Researcher: How does a nanobody grip a surface where hydrophobic side chains lie among arginines and glutamates, whose charges are costly to bury without partners? That is the problem at this largely helical site on an ArnR1-like winged helix-turn-helix domain-containing protein.

The target sequence is: MGSPSPPDRPDLFVVARFLERLWREGEPMVKTRLQVAANVNYDVFAKYLAWFQSRGLVNLESDADGRDRVAITEKGKRAYRQLVEWINEFVRGERMDGPLWR

The starting nanobody is: QGQLVESGGGLVQPGGSLRLSCADAGDEFRFYTVAWYRQAPGKERELVARIYSVGGTKYADFVKGRFTISRDNAKSTLYLQMNSLKPEDTAMYYCARVFKGLSGSSYAYWGQGTRVTVSA

Modelled complex:
């Protein structure tokens, strides 16, 4: 399994979706399960995973069965929160009295 | 994560001022949207003001420029400066860390509240 180059300009929505999946999981995910959940081909998945690792946002760990698991780091959780806070304020236009925010 | 502790409430005459504080014991304060809510007896809890992690602020219409929300990330503390207080501002005031995830899930962690009484 190669070490593909990280993307030069990652799509931040793709970044946010990957990080959210790991954040919601709450524990390390088997790498192949993460790829399926991300619904992207292997080349795209491998590029983003390498990017996450290079930025310290995730770690690869081996479980007792020898499978690789992807774990979000504390830096990764912080990155996810900051990115989504920005999206909520500037892209979604969250309203104080809207049905989505109480 | 860390506990939120409000302070600064009390009894004040109409037209008076109070400054509420909310200390966050956690080390992630700067990454959260934080907000003040209030609840008067027999009424629903309502948003007073919020301040996003990136610094933007929003106020409820009833504030009308009388209150100012601010944060000091170095001290992990949220503030609400309340001026020109009116009897209808009487309520329990709560701070909250709030977060809305990308998929729409919401999370709020509440403090215990501090009471503000504005007596005529």
């Amino acid at each position: 399994m190669g070490s593909p180059s990280p993307p030069d300009r990652p799509d931040l929505f793709v970044v946010a979706r990957f990080l959210e999946r790991l954040w919601r999981e709450g524990e390390p995910m088997v790498k192949t399960r993460l790829q399926v959940a991300a619904n992207v081909n292997y080349d795209v998945f491998a590029k983003y995973l390498a990017w996450f690792q290079s930025r310290g946002l995730v770690n690869l760990e081996s479980d007792a069965d020898g499978r690789d698991r992807v774990a979000i780091t504390e830096k990764g959780k912080r990155a996810y929160r900051q990115l989504v806070e920005w999206i909520n304020e500037f892209v979604r236009g969250e309203r104080m009295d809207g049905p989505l925010w109480r | 994560q860390g506990q939120l502790v409000e302070s600064g409430g009390g009894l004040v005459q109409p037209g008076g001022s109070l400054r509420l504080s909310c200390a966050d014991a956690g080390d992630e304060f700067r990454f959260y949207t934080v907000a003040w809510y209030r609840q008067a007896p027999g009424k629903e809890r309502e948003l007073v003001a919020r301040i996003y992690s990136v610094g933007g602020t929003k106020y409820a219409d009833f504030v009308k420029g009388r209150f100012t929300i601010s944060r000091d990330n170095a001290k992990s503390t949220l503030y609400l400066q309340m001026n020109s207080l009116k009897p209808e501002d009487t309520a329990m005031y709560y701070c909250a860390r709030v977060f809305k995830g990308l998929s729409g899930s919401s999370y709020a962690y509440w403090g215990q509240g501090t009471r503000v009484t504005v007596s005529a």

Modeller: Every structure here is computed, so each effect on binding is predicted rather than measured. Numbering runs sequentially along each chain, not by an antibody scheme.

Researcher: What does S105D do in the binder's CDR3?

Modeller: It ranks higher than the start and is carried forward. Serine has no steady partner, whereas aspartate forms a salt bridge with target R24, a likely source of the gain.

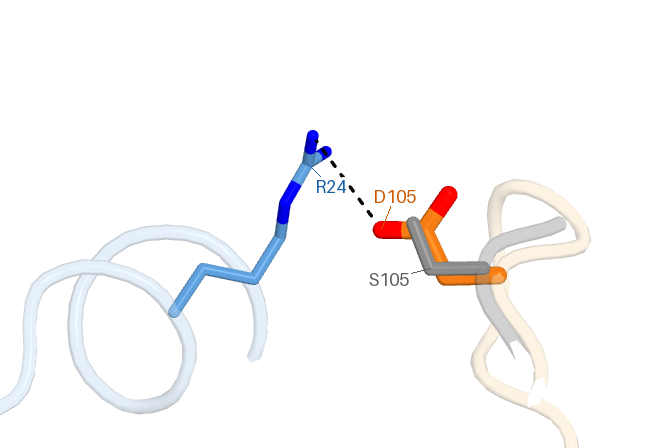
S105D beside target R24, with the old side chain gray, the new orange and the target blue. Only one of the repeated predictions is pictured each time, with dashes for its possible hydrogen bonds; only those that persist from model to model count as bonds in the text.

Researcher: And F31V in CDR1?

Modeller: Predicted affinity falls, so phenylalanine stays. Its ring lies against target R78 and Q82, while the smaller valine reaches only Q82, probably covering too little of the helix.

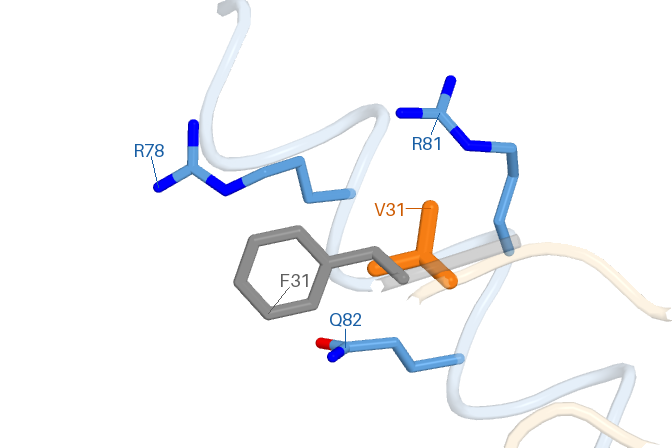
F31V with target R78, R81 and Q82.

Researcher: What about Y52R/K100D, in CDR2 and CDR3?

Modeller: The pair scores below the best design so far. Arginine gains salt bridges to target E85, E89 and E94 but loses tyrosine's contact with M96. Aspartate gives up lysine's contact with target E94. An acid near that acidic patch may be costly, though neither substitution is isolated.

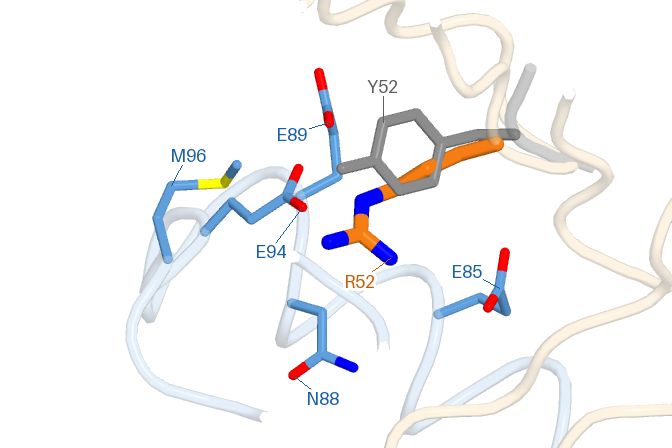
Y52R with target E85, E89, E94 and M96.

Researcher: And Y52V/L102F, in the same loops?

Modeller: This is a predicted gain, and both are kept. Valine only grazes target E85 and E89, where tyrosine rests against E89 and M96. Phenylalanine retains leucine's contacts with target A16, R17 and V84 and adds packing against F13, I87 and R92.

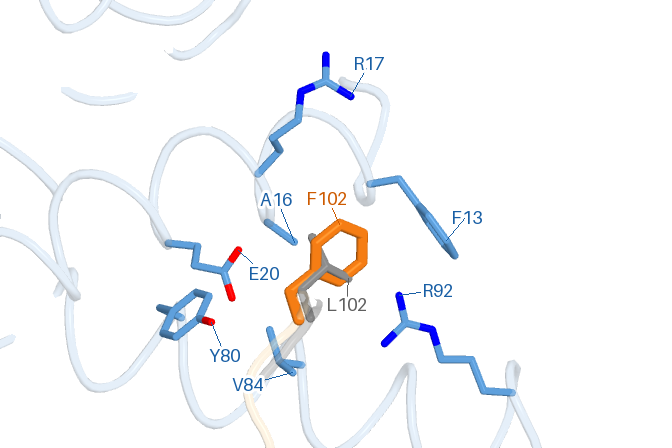
L102F with target F13, A16, R17, V84 and R92.

Researcher: What if F102L restores the leucine alone?

Modeller: The ranking hardly moves, and phenylalanine stays. Leucine loses target F13 and I87 but still lies against A16, R17 and V84. This points to Y52V as the source of the preceding gain, although its contacts do not explain why.

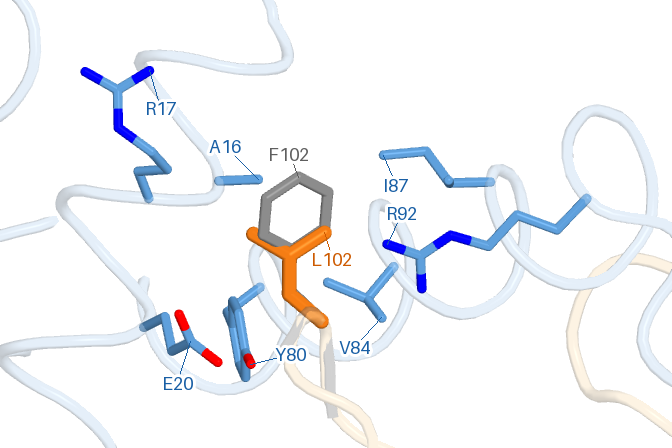
F102L with target A16, R17, V84 and I87.

Researcher: How does S106A fare in CDR3?

Modeller: It scores about level and is not kept. Serine touches target L100 and W101, and alanine only W101, so the hydroxyl seems dispensable.

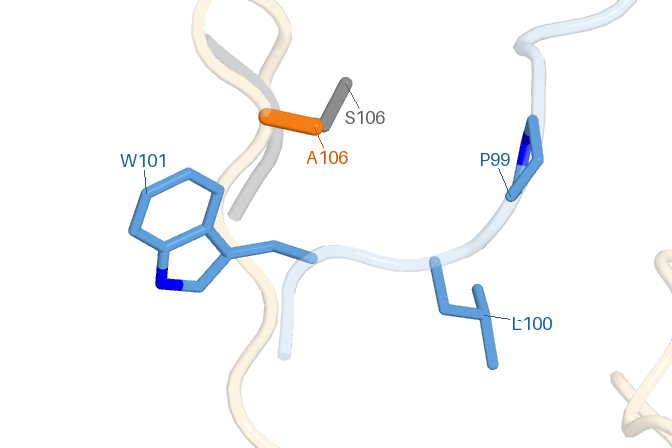
S106A with target L100 and W101.

Researcher: And F102V/S106D, both in CDR3?

Modeller: Predicted affinity is essentially unchanged, so neither is adopted. Valine keeps contact with target F13, A16, R17 and V84, but loses I87 and the backbone hydrogen bond to Y80. Aspartate adds a hydrogen bond to target W101. The substitutions may each be neutral, or may offset one another.

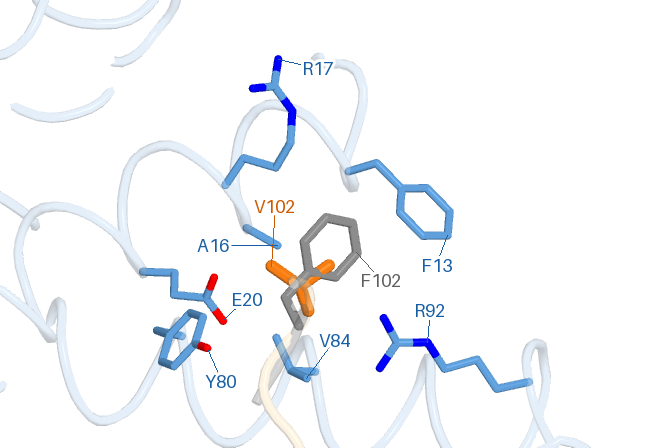
F102V with target F13, A16, R17, Y80 and V84.

Researcher: What about the neighbors G101E/F102V?

Modeller: That variant ranks far lower, with no reliable bound arrangement. Binder G101 sits close to target E20, Y80, V84, N88 and R92. Since valine is tolerated alongside S106D, glutamate is the likelier cause, perhaps crowding this space and repelling target E20.

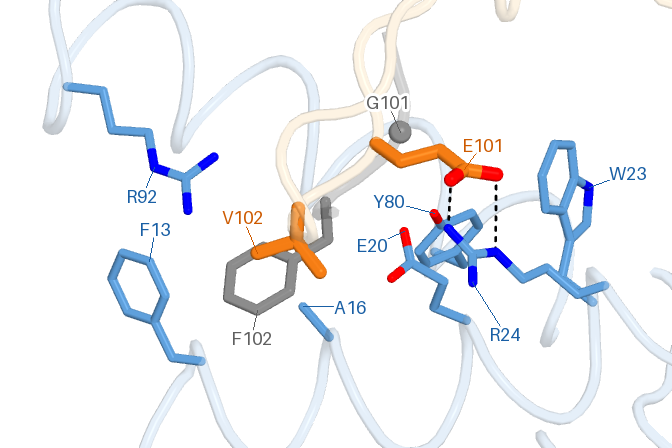
G101E/F102V with target F13, E20, Y80 and R92.

Researcher: What does F99P do in CDR3?

Modeller: It brings a large predicted loss, and the binder cannot be placed with confidence. Phenylalanine contacts target W23, Y80, R81, V84 and E85. Proline removes that broad aromatic surface and may also distort the loop.

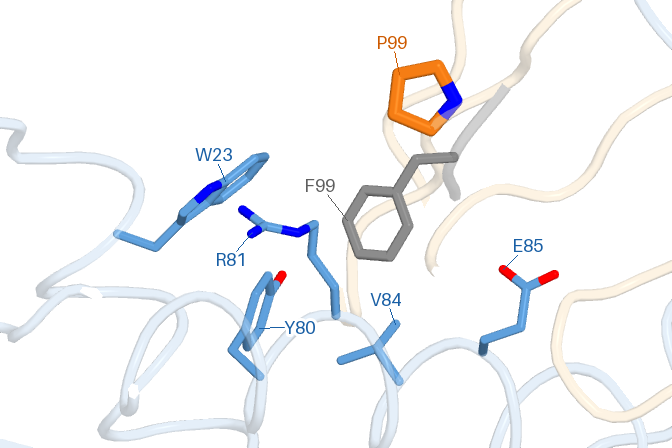
F99P with target W23, Y80, R81, V84 and E85.

Researcher: And G56Q/S106M, in CDR2 and CDR3?

Modeller: The pair ranks alongside the best design so far, which stands. Glutamine lies against target E89 and F90, where glycine only brushes E89, and methionine adds target M96. Binder V54 loses target F90, however, so some of the new contact may merely replace old.

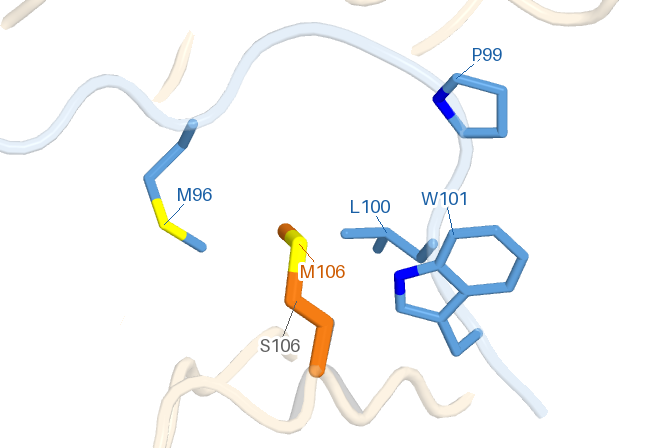
S106M with target M96, L100 and W101.

Researcher: What happens with K100T in CDR3?

Modeller: It is computed to be about neutral, and lysine stays. Threonine loses the salt bridge to target E94 but preserves the backbone hydrogen bond to N88, suggesting that the positive charge contributes little.

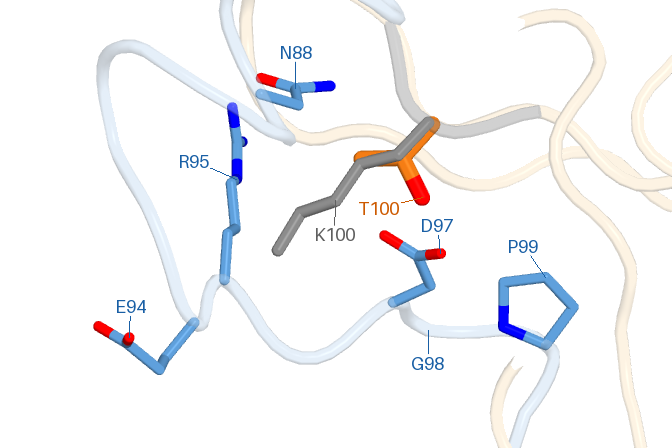
K100T with target N88 and E94.

Researcher: How about Y32F/F102W, in CDR1 and CDR3?

Modeller: Predicted affinity holds steady, and neither is retained. Either ring at binder position 32 rests on target R81. Tryptophan covers much the same patch as phenylalanine and keeps the backbone hydrogen bonds to target E20, Y80 and R92, so there appears to be room for it.

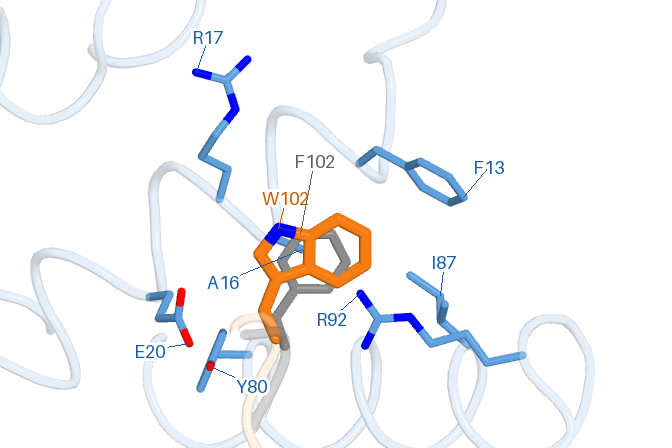
F102W with target F13, E20, Y80, I87 and R92.

Researcher: And E28L/G104E, also in CDR1 and CDR3?

Modeller: Together they are computed to be unfavorable. Leucine loses the salt bridges to target R78 and R81, while the new glutamate pairs with target R92, where glycine has no steady partner. The cost could lie in an exposed leucine or in losing glycine's flexibility.

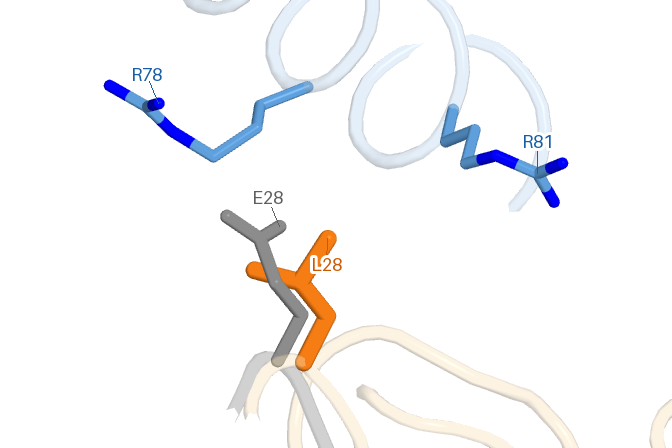
E28L with target R78 and R81.

Researcher: What about E28V/F99W in those loops?

Modeller: Predicted affinity falls sharply. Valine loses the same salt bridges, and tryptophan keeps only target W23 among phenylalanine's partners. A poor fit of the larger ring is plausible, but its effect is not isolated.

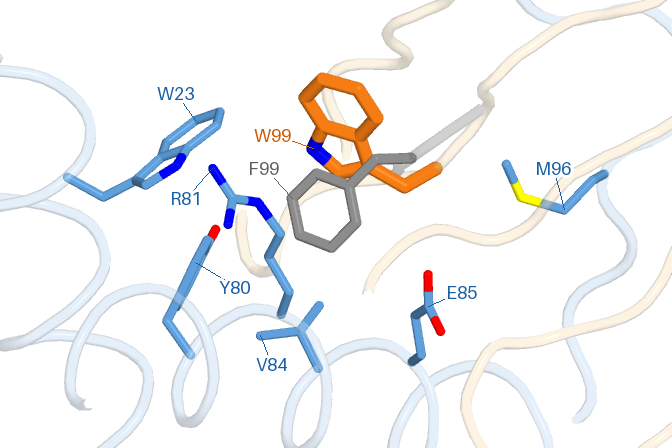
F99W with target W23, Y80, R81, V84 and E85.

Researcher: And E28D alone?

Modeller: It scores about the same, and glutamate stays. The shorter acid also loses the bridges to target R78 and R81, so their absence alone probably does not explain the previous two losses.

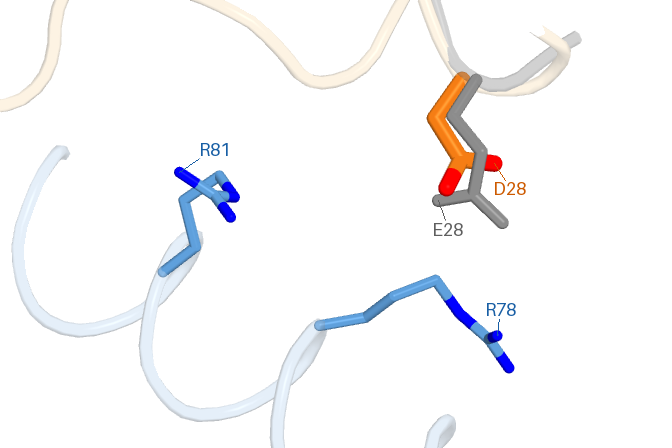
E28D with target R78 and R81.

Researcher: How does T33R/K58A fare, in CDR1 and CDR2?

Modeller: It ranks lower. Arginine replaces threonine's hydrogen bonds to target E85 with salt bridges to E85 and E94, and binder S53 loses its bond to E85. Alanine gives up lysine's bridge to target E89 and hydrogen bond to the E94 backbone. Either substitution could be responsible.

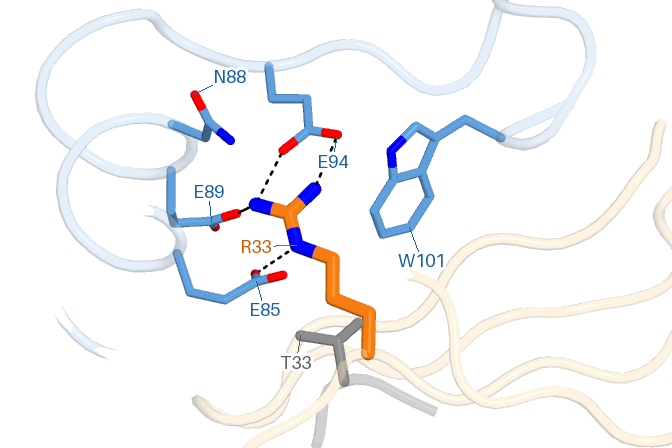
T33R with target E85, E94 and W101.

Researcher: And V52Y/V54G in CDR2?

Modeller: Predicted affinity rises, and both are kept. Tyrosine lies against target E89, which valine only grazes, and hydrogen-bonds to D97. Binder position 54 loses its contact with target F90, but the backbones of binder G54 and G56 now bond to target E89. Glycine may let the loop settle in a way that suits tyrosine, though the credit belongs to the pair.

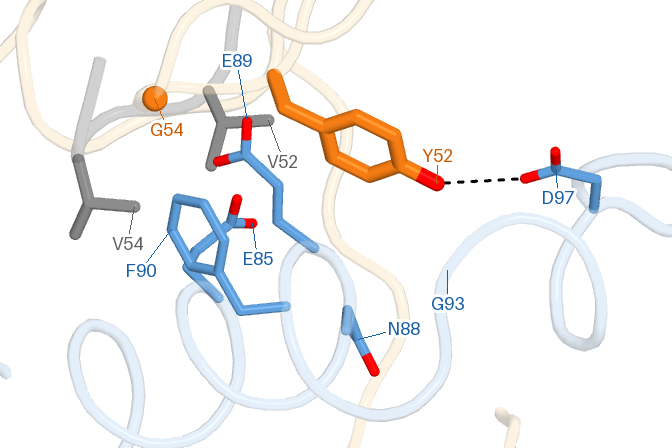
V52Y/V54G with target E89, F90 and D97.

Researcher: Which design ranks highest overall?

Modeller: That one, which scores far above the start and has a confidently predicted interface. It carries V54G/L102F/S105D, with position 52 back to tyrosine.

Its sequence is: QGQLVESGGGLVQPGGSLRLSCADAGDEFRFYTVAWYRQAPGKERELVARIYSGGGTKYADFVKGRFTISRDNAKSTLYLQMNSLKPEDTAMYYCARVFKGFSGDSYAYWGQGTRVTVSA

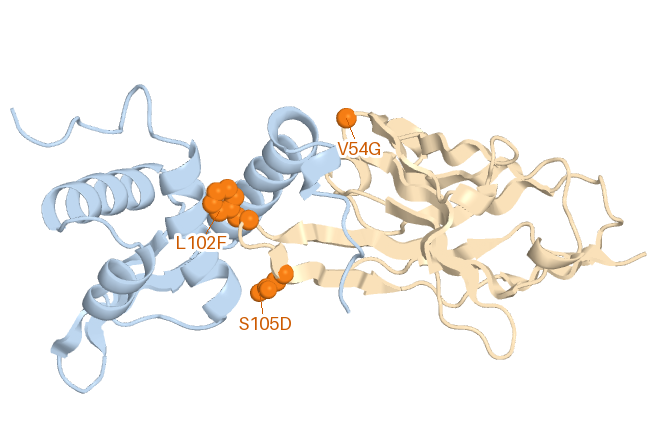
The final complex, with the target pale blue, the binder pale orange and V54G/L102F/S105D as orange spheres.

Researcher: What does this target want from a binder?

Modeller: The predictions favor a CDR3 with phenylalanine at 99 against target W23, Y80 and V84, glycine at 101, and aspartate at 105 facing target R24. Binder position 102 accepts hydrophobic side chains of several sizes, with its backbone hydrogen-bonded to the target. In the other loops, they favor keeping binder F31, retaining T33 together with K58, and pairing Y52 with G54 beside target E89.

They disfavor proline at binder position 99 and valine at 31 and, judging from paired substitutions, tryptophan at 99 and glutamate at 101. Extra salt bridges are no guarantee of a predicted gain: the variants that introduce them at binder positions 33, 52 or 104, each while giving up other contacts, all rank lower.